Side-chain swaps in a minibinder against a Chromobacterium DUF2059 protein

A long, mostly helical site rich in methionine and leucine poses a problem of fit: a binder must cover flexible, oily side chains while accommodating the polar groups scattered among them. The DUF2059 domain-containing protein from Chromobacterium presented such a site to a 67-residue minibinder, which met it mainly through its second helix.

Target sequence: MLAAGLCAALFHAGPALAAEDSVAAAKALLQSMRYDEMIVQSMQQMESTMQQQMEQQLWQTLPDCAETPDCKSKASALLQQVLKTQQDYFRSPETRKLMNEMQVQALSKNFSVAEIHEMNAFYQTPTGSKMLRLMPKIMAETGPLLMKDMGQRLLPKLKLQMDEFARQHSAR

Starting binder: MFEELIAFEEKVIAETPSDTEDGRIKKAVVRLVVKRFIGKGTFLRLLDELPFGPFVDFTEDGIKPER

Backbone model:
């Protein structure tokens, strides 16, 4: 069998694409996207503000504790310990392997081999690579703008509805 | 999907007295952590920030504004 003839037959036959299963194509796509690195970067971004954000919510639930230094210290310490354990779970090699396997199965279930190859080709273009690199920054820039608008336009309307509910039930 | 987390929270709440400071702290922390994890918690937030979003069925229509 001549190597040149074999290569030509493979490239001219649709079976060359059919010989590659969706799982293998999905794994190659995740490698091209640097999926593991994206998981780690997203974890680090969340971790930088999570303690303070959750403490603020905790004090809304425990206002007397927030005013008592010993109670505040104990509650903050417990929250920090729980968040550390959660962070360790998501940083573990076992969890990252699971996240990769779940994503491979989801891609294989929802896309054909040809569609996965199309996505992979896009992410290998300069624009695709730029989108992967900049998407976290774009989300980080736009999220707070939405949260600010929600605070200004949405939350007051919700407060009025809740106050009206309380008046209706408190009045009788 | 989140049955184990809900059952864990319910067990902690049922076993923990509210008439002690430590009990109130424990209940508040477990409620906060479970609420954040199920809603827009750490795991679902990671999936939302990835280019494909959640292909795994962790999507919850119960994502709510934090209070």
């Amino acid at each position: 069998m001549l190597a040149a003839g074999l290569c030509a037959a493979l490239f001219h036959a649709g079976p060359a694409l059919a010989a590659e299963d969706s799982v293998a194509a999905a794994k190659a796509l995740l490698q091209s996207m640097r999926y593991d690195e994206m998981i780690v970067q997203s974890m680090q971004q969340m971790e930088s503000t999570m303690q303070q954000q959750m403490e603020q919510q905790l004090w809304q639930t425990l206002p007397d504790c927030a005013e008592t230094p010993d109670c505040k210290s104990k509650a903050s310490a417990l929250l920090q310990q729980v968040l550390k354990t959660q962070q360790d779970y998501f940083r573990s090699p076992e969890t990252r392997k699971l996240m990769n396997e779940m994503q491979v199965q989801a891609l294989s279930k929802n896309f054909s081999v040809a569609e996965i190859h199309e996505m992979n080709a896009f992410y290998q273009t300069p624009t695709g690579s730029k989108m992967l690199r900049l998407m976290p920054k774009i989300m980080a820039e736009t999220g707070p703008l939405l949260m600010k608008d929600m605070g200004q336009r949405l939350l007051p309307k919700l407060k009025l509805q809740m106050d009206e509910f309380a008046r209706q039930h408190s009045a009788r | 999907m989140f049955e184990e987390l809900i059952a864990f929270e319910e067990k902690v709440i049922a076993e923990t007295p509210s008439d002690t400071e430590d009990g109130r702290i424990k209940k508040a922390v477990v409620r906060l952590v479970v609420k954040r994890f199920i809603g827009k918690g750490t795991f679902l937030r990671l999936l939302d920030e990835l280019p494909f979003g959640p292909f795994v069925d962790f999507t919850e229509d119960g994502i709510k504004p934090e209070r």

All structures and outcomes were computed from predictions of the complex, and none was measured. Each variant was compared with the template, meaning the best design up to that point. Swaps always refer to the binder, and target residues are labelled as such.

1. R36F with T42R was predicted to be neutral, so the starting design remained the template. R36 had hydrogen-bonded to target Q53 and touched target M54, whereas F36 lay against target M50, Q53, M54 and Q57. Position 42 lost its contact with target M46, and the binder shifted. Gains and losses may have cancelled.

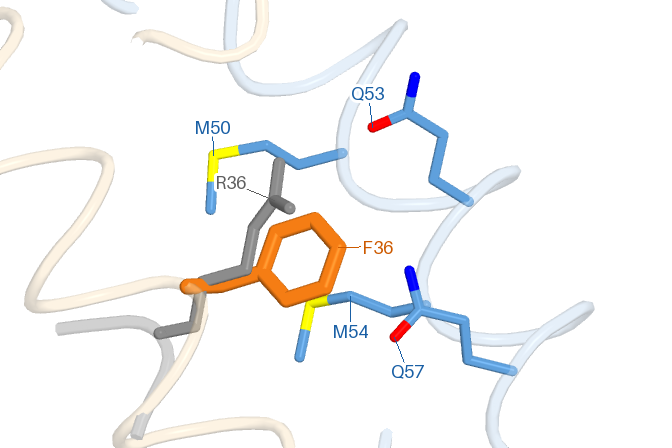
R36F beside target M50, Q53, M54 and Q57, with the old side chain gray, the new one orange and target residues blue. The close-ups each come from a single predicted structure, whose polar contacts are dashed; only those that persist from model to model count as bonds in the text.

2. With E66R, computed binding went up, and the swap was carried forward. Neither side chain at this loop position made lasting contact with the target. The binder moved, however, so that its K40 formed a salt bridge with target E47 and met target F90, while its F43 reached target M139. The charge reversal presumably acted indirectly, by a route the contacts did not reveal.

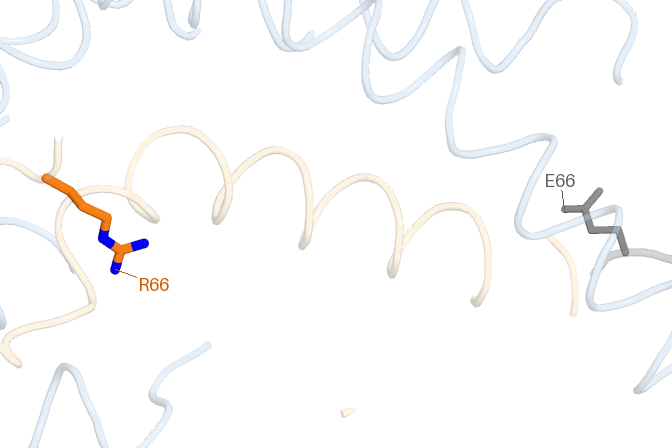
E66R, with the old binder laid onto the new pose and no target residue near enough to draw.

3. I25F was predicted to weaken binding greatly and was dropped. In the second helix, I25 had nestled among target C65, C71, K74 and A75. With phenylalanine there, the binder could not be placed reliably, perhaps because the rigid ring was too large for that niche.

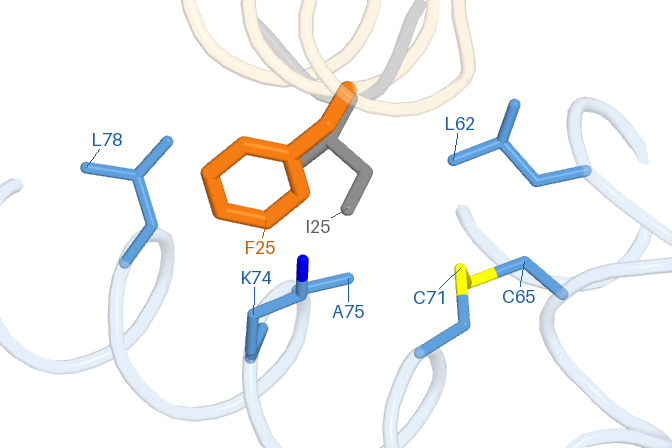
I25F laid onto the earlier pose, near target C65, C71, K74 and A75.

4. F58W left computed binding about level, and the template stood. This loop position had no persistent target contact with either ring, so the larger one apparently had nothing to grip.

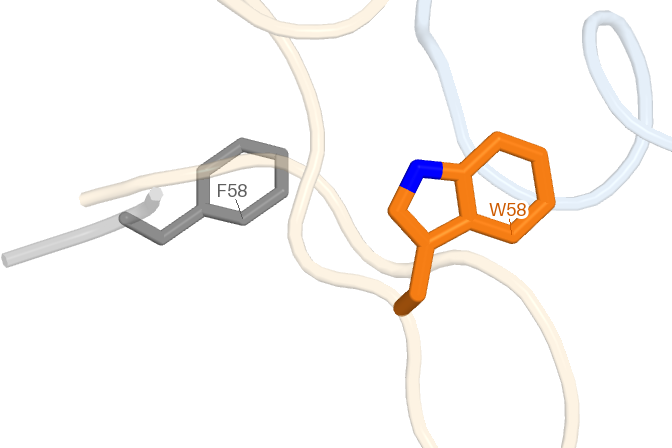
F58W, with the old binder laid onto the new pose and no target residue within drawing range.

5. V29Y with L44I was expected to hurt badly, and neither was kept. V29 had rested against target L58, L78 and L79, and L44 against target M43 and F90. The variant gave no trustworthy pose. Tyrosine may have crowded the leucines, or the β-branched isoleucine may have suited the helix poorly; the pair could not separate these explanations.

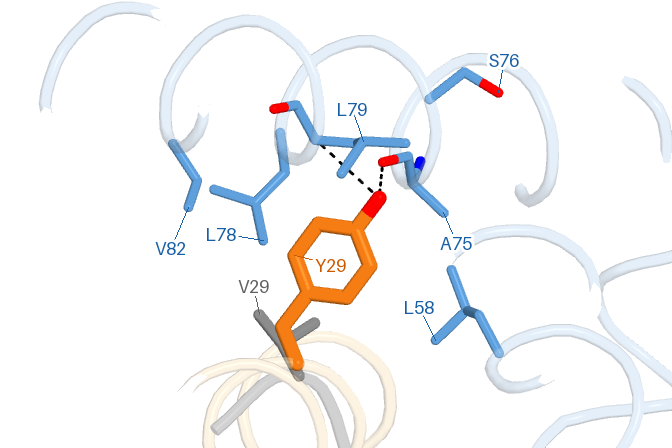
V29Y among target L58, A75, L78, L79 and V82.

6. F43Y made no appreciable difference to predicted binding and was not adopted. F43 had contacted target S42, M46 and M139. Tyrosine kept both methionines, exchanged target S42 for G143, and hydrogen-bonded to the backbone of target M139. That bond may only have repaid the cost of taking a hydroxyl out of water.

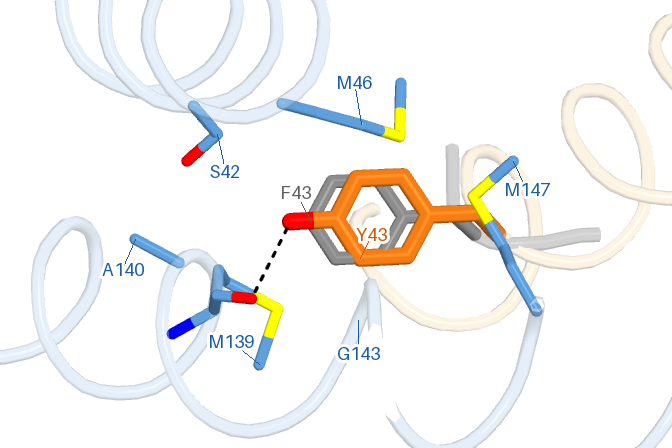
F43Y near target S42, M46, M139 and G143.

7. With F37L and P51L, the modelled interface improved greatly, and both entered the template. L37 touched target Q86 and F90, as F37 had. L51 kept proline's contacts with target M33 and M38 and its backbone hydrogen bond to target Y123, and added packing against target Y35 and Y123. Elsewhere, binder K40 gained a hydrogen bond to target Q86, and binder L44 moved from target F90 to I39 and M99. Leucine plausibly filled the pocket at 51 better and suited the helix more than proline, but neither swap was tested alone.

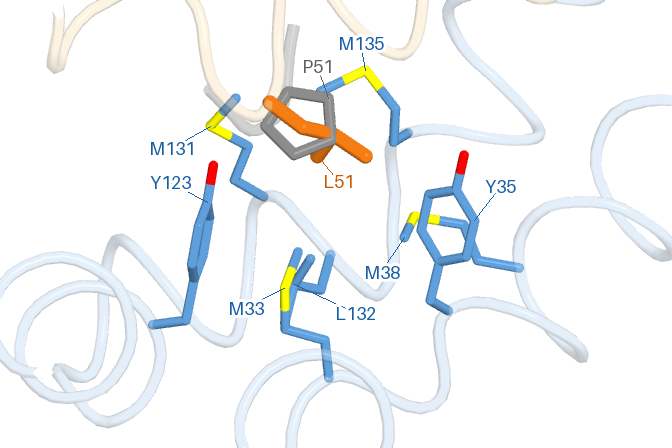
P51L among target M33, Y35, M38 and Y123.

8. R36T with F52L was predicted to be neutral, leaving the template unchanged. T36 retained the contact with target M54 and added a hydrogen bond to target Q86. F52 had sat among target M33, Y35, Q103 and L107, whereas leucine only grazed the last of these. A polar gain may have masked a packing loss.

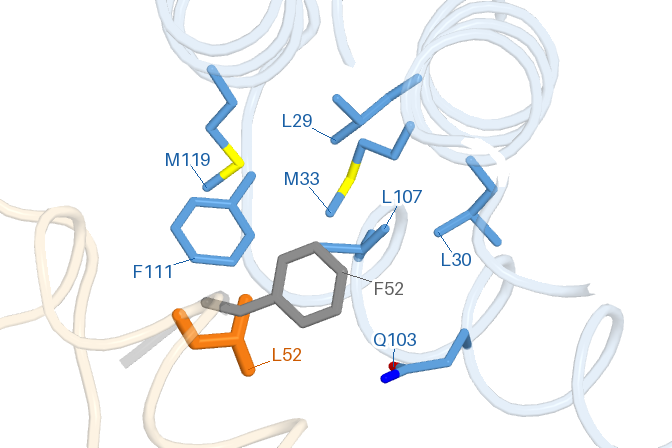
F52L near target M33, Q103 and L107.

9. Computed binding hardly moved with V29I, so valine stayed. Isoleucine kept target L78 and L79 and also reached target L58. This leucine patch seemed to have room for an extra carbon without rewarding it.

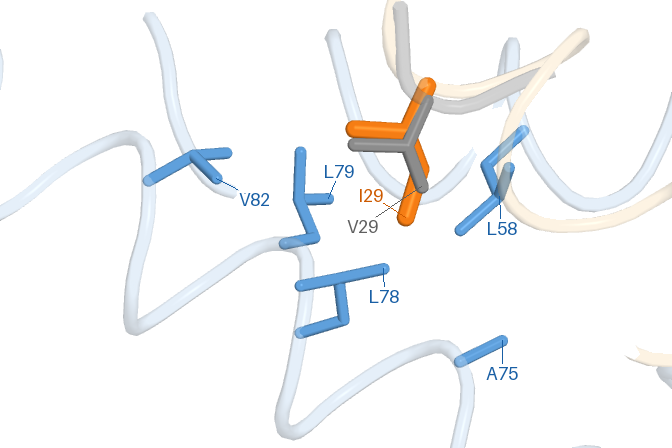
V29I beside target L58, L78 and L79.

10. F43Y with L51I was expected neither to help nor to hurt, and was set aside. Y43 touched the same residues as F43. I51 gave up target M33 and Y35 for L132 and M135, while holding target M38 and Y123 and the backbone hydrogen bond. One set of largely nonpolar contacts apparently substituted for another.

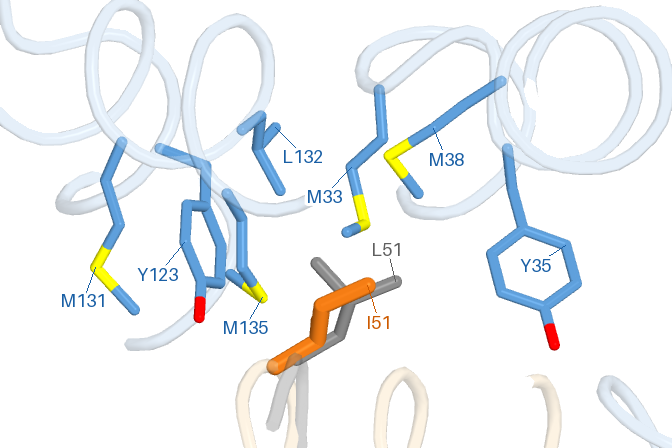
L51I among target M33, Y35, M38, Y123, L132 and M135.

11. L51I alone was also predicted to be neutral, and leucine was retained. Isoleucine again left target M33 and Y35 and reached target L132, with the backbone bond to target Y123 intact. The pocket appeared to accept either isomer.

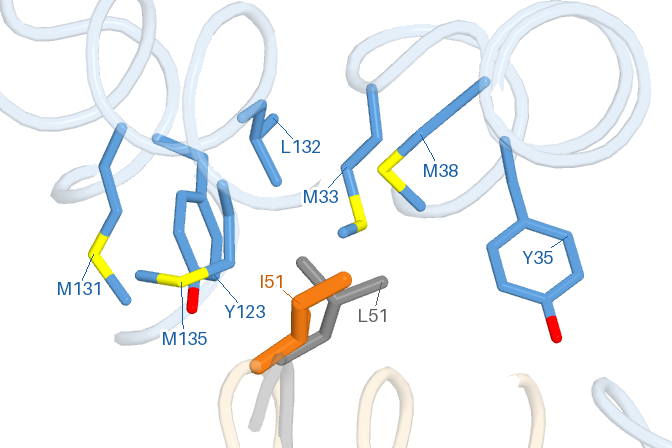
L51I near target M33, Y35, M38, Y123 and L132.

12. With E21L and V29Y, the modelled interface deteriorated sharply, and the pair was rejected. L21 still touched target C71 but lost the salt bridge to target K74. Y29 added packing with target L58 and A75 and hydrogen bonds to the backbone of target A75 and L79, yet binder I25 came away from target C65, C71 and K74. The ring may have pried this end of the helix loose. Both V29Y variants fared badly, although each carried a second swap that could share the blame.

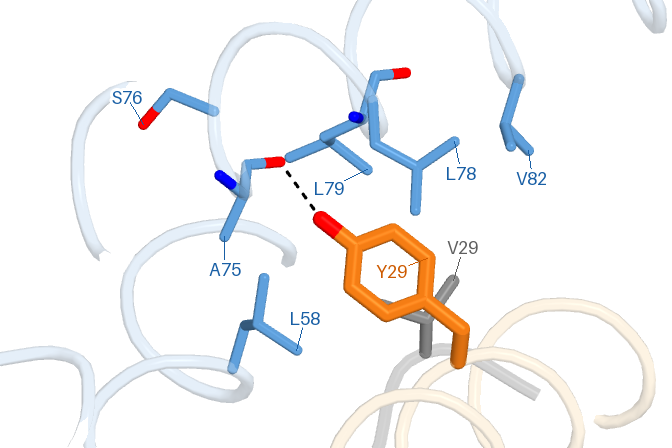
V29Y beside target L58, A75, L78 and L79.

13. R36S with G39E was predicted to strengthen binding, and this variant became the template. Serine kept arginine's contact with target M54 and hydrogen-bonded to target Q86. G39 had only brushed target M46, while E39 lay against target M50. Binder K35 also gained a hydrogen bond to target Q57. Replacing glycine may have steadied the helix and added packing surface. Credit remained uncertain, especially as threonine at 36 had made the same bond as serine in a neutral pair.

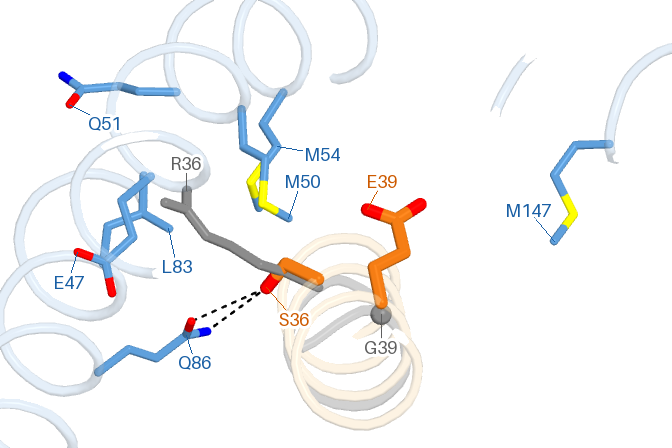
R36S and G39E near target E47, M50, M54 and Q86.

14. V56F with I63F left the modelled interface about as good as before, and neither was kept. Both positions lay in a loop. Position 56 touched target F111 with either side chain, and 63 never settled against the target, so the added rings found no new partners.

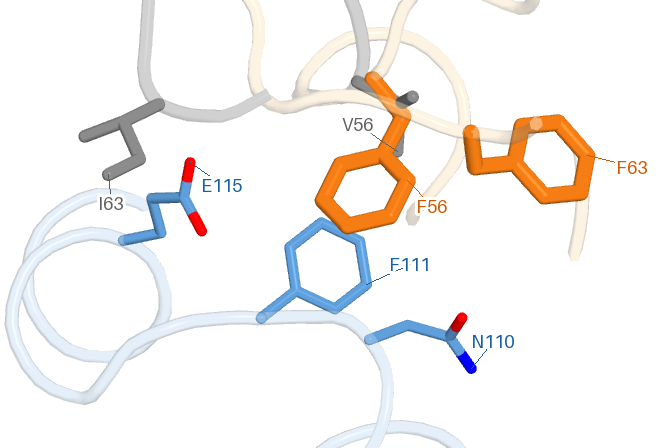
V56F and I63F with target N110, F111 and E115.

15. For K40V with F43Y, the prediction was neutral, and the template held. Valine lost lysine's salt bridge to target E47 and hydrogen bond to target Q86, but kept target M43 and F90 and added target M46 and M50. Y43 hydrogen-bonded to target S42 while losing target M43 and P136. Nonpolar packing at 40 may have compensated for the lost polar bonds.

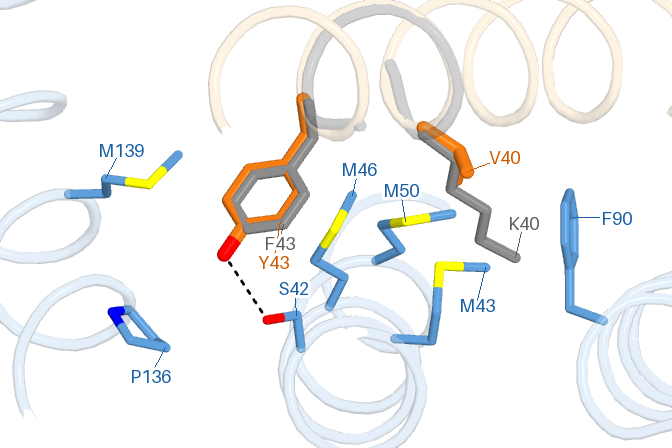
K40V and F43Y among target S42, M43, M46, M50, F90 and M139.

16. K35L produced no real change in computed binding and was not retained. Lysine's hydrogen bond to target Q57 gave way to a glancing contact, suggesting that this bond contributed little.

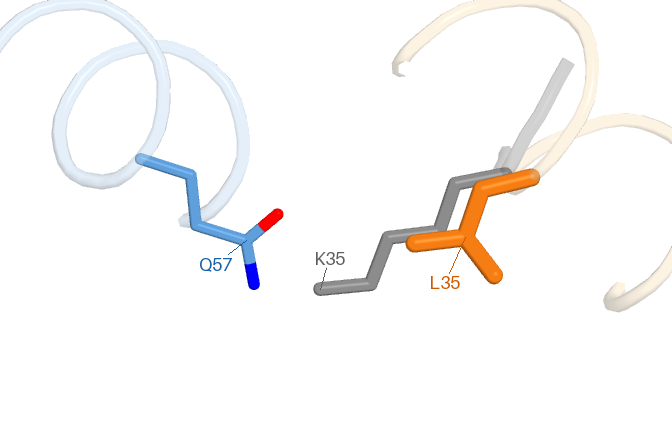
K35L beside target Q57.

The best design was variant 13, which carried R36S, F37L, G39E, P51L and E66R. Its interface was modelled with confidence, and its predicted binding was far better than that of the start.

Final binder: MFEELIAFEEKVIAETPSDTEDGRIKKAVVRLVVKSLIEKGTFLRLLDELLFGPFVDFTEDGIKPRR

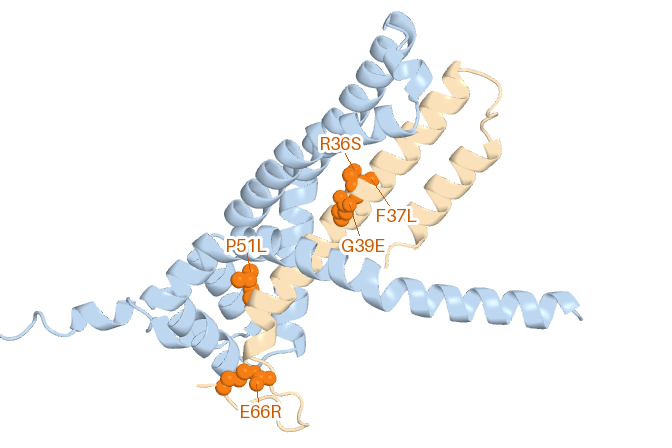
The whole final complex, with the target pale blue, the binder pale orange and side chains that differ from the start as orange spheres.

The predictions favored a long helix presenting aliphatic side chains of moderate size. At one end, binder I25 fitted beside target C65 and C71, valine or isoleucine at 29 met target L78 and L79, and binder E21 and D22 paired with target K74. In the middle, the favored combination had a small hydroxyl at 36 facing target Q86, leucine at 37 and glutamate at 39, with phenylalanine or tyrosine at 43 against the target's methionines. At the other end, leucine or isoleucine at 51 sat against target M38 and Y123, and binder F52 packed alongside. Away from the interface, arginine was preferred to glutamate at 66, for unclear reasons.

The predictions argued against phenylalanine at 25 and, less directly, against tyrosine at 29 or giving up the charge at 21. Larger aromatics at loop positions 56, 58 and 63 brought no predicted benefit, and an extra hydrogen bond was no guarantee of one.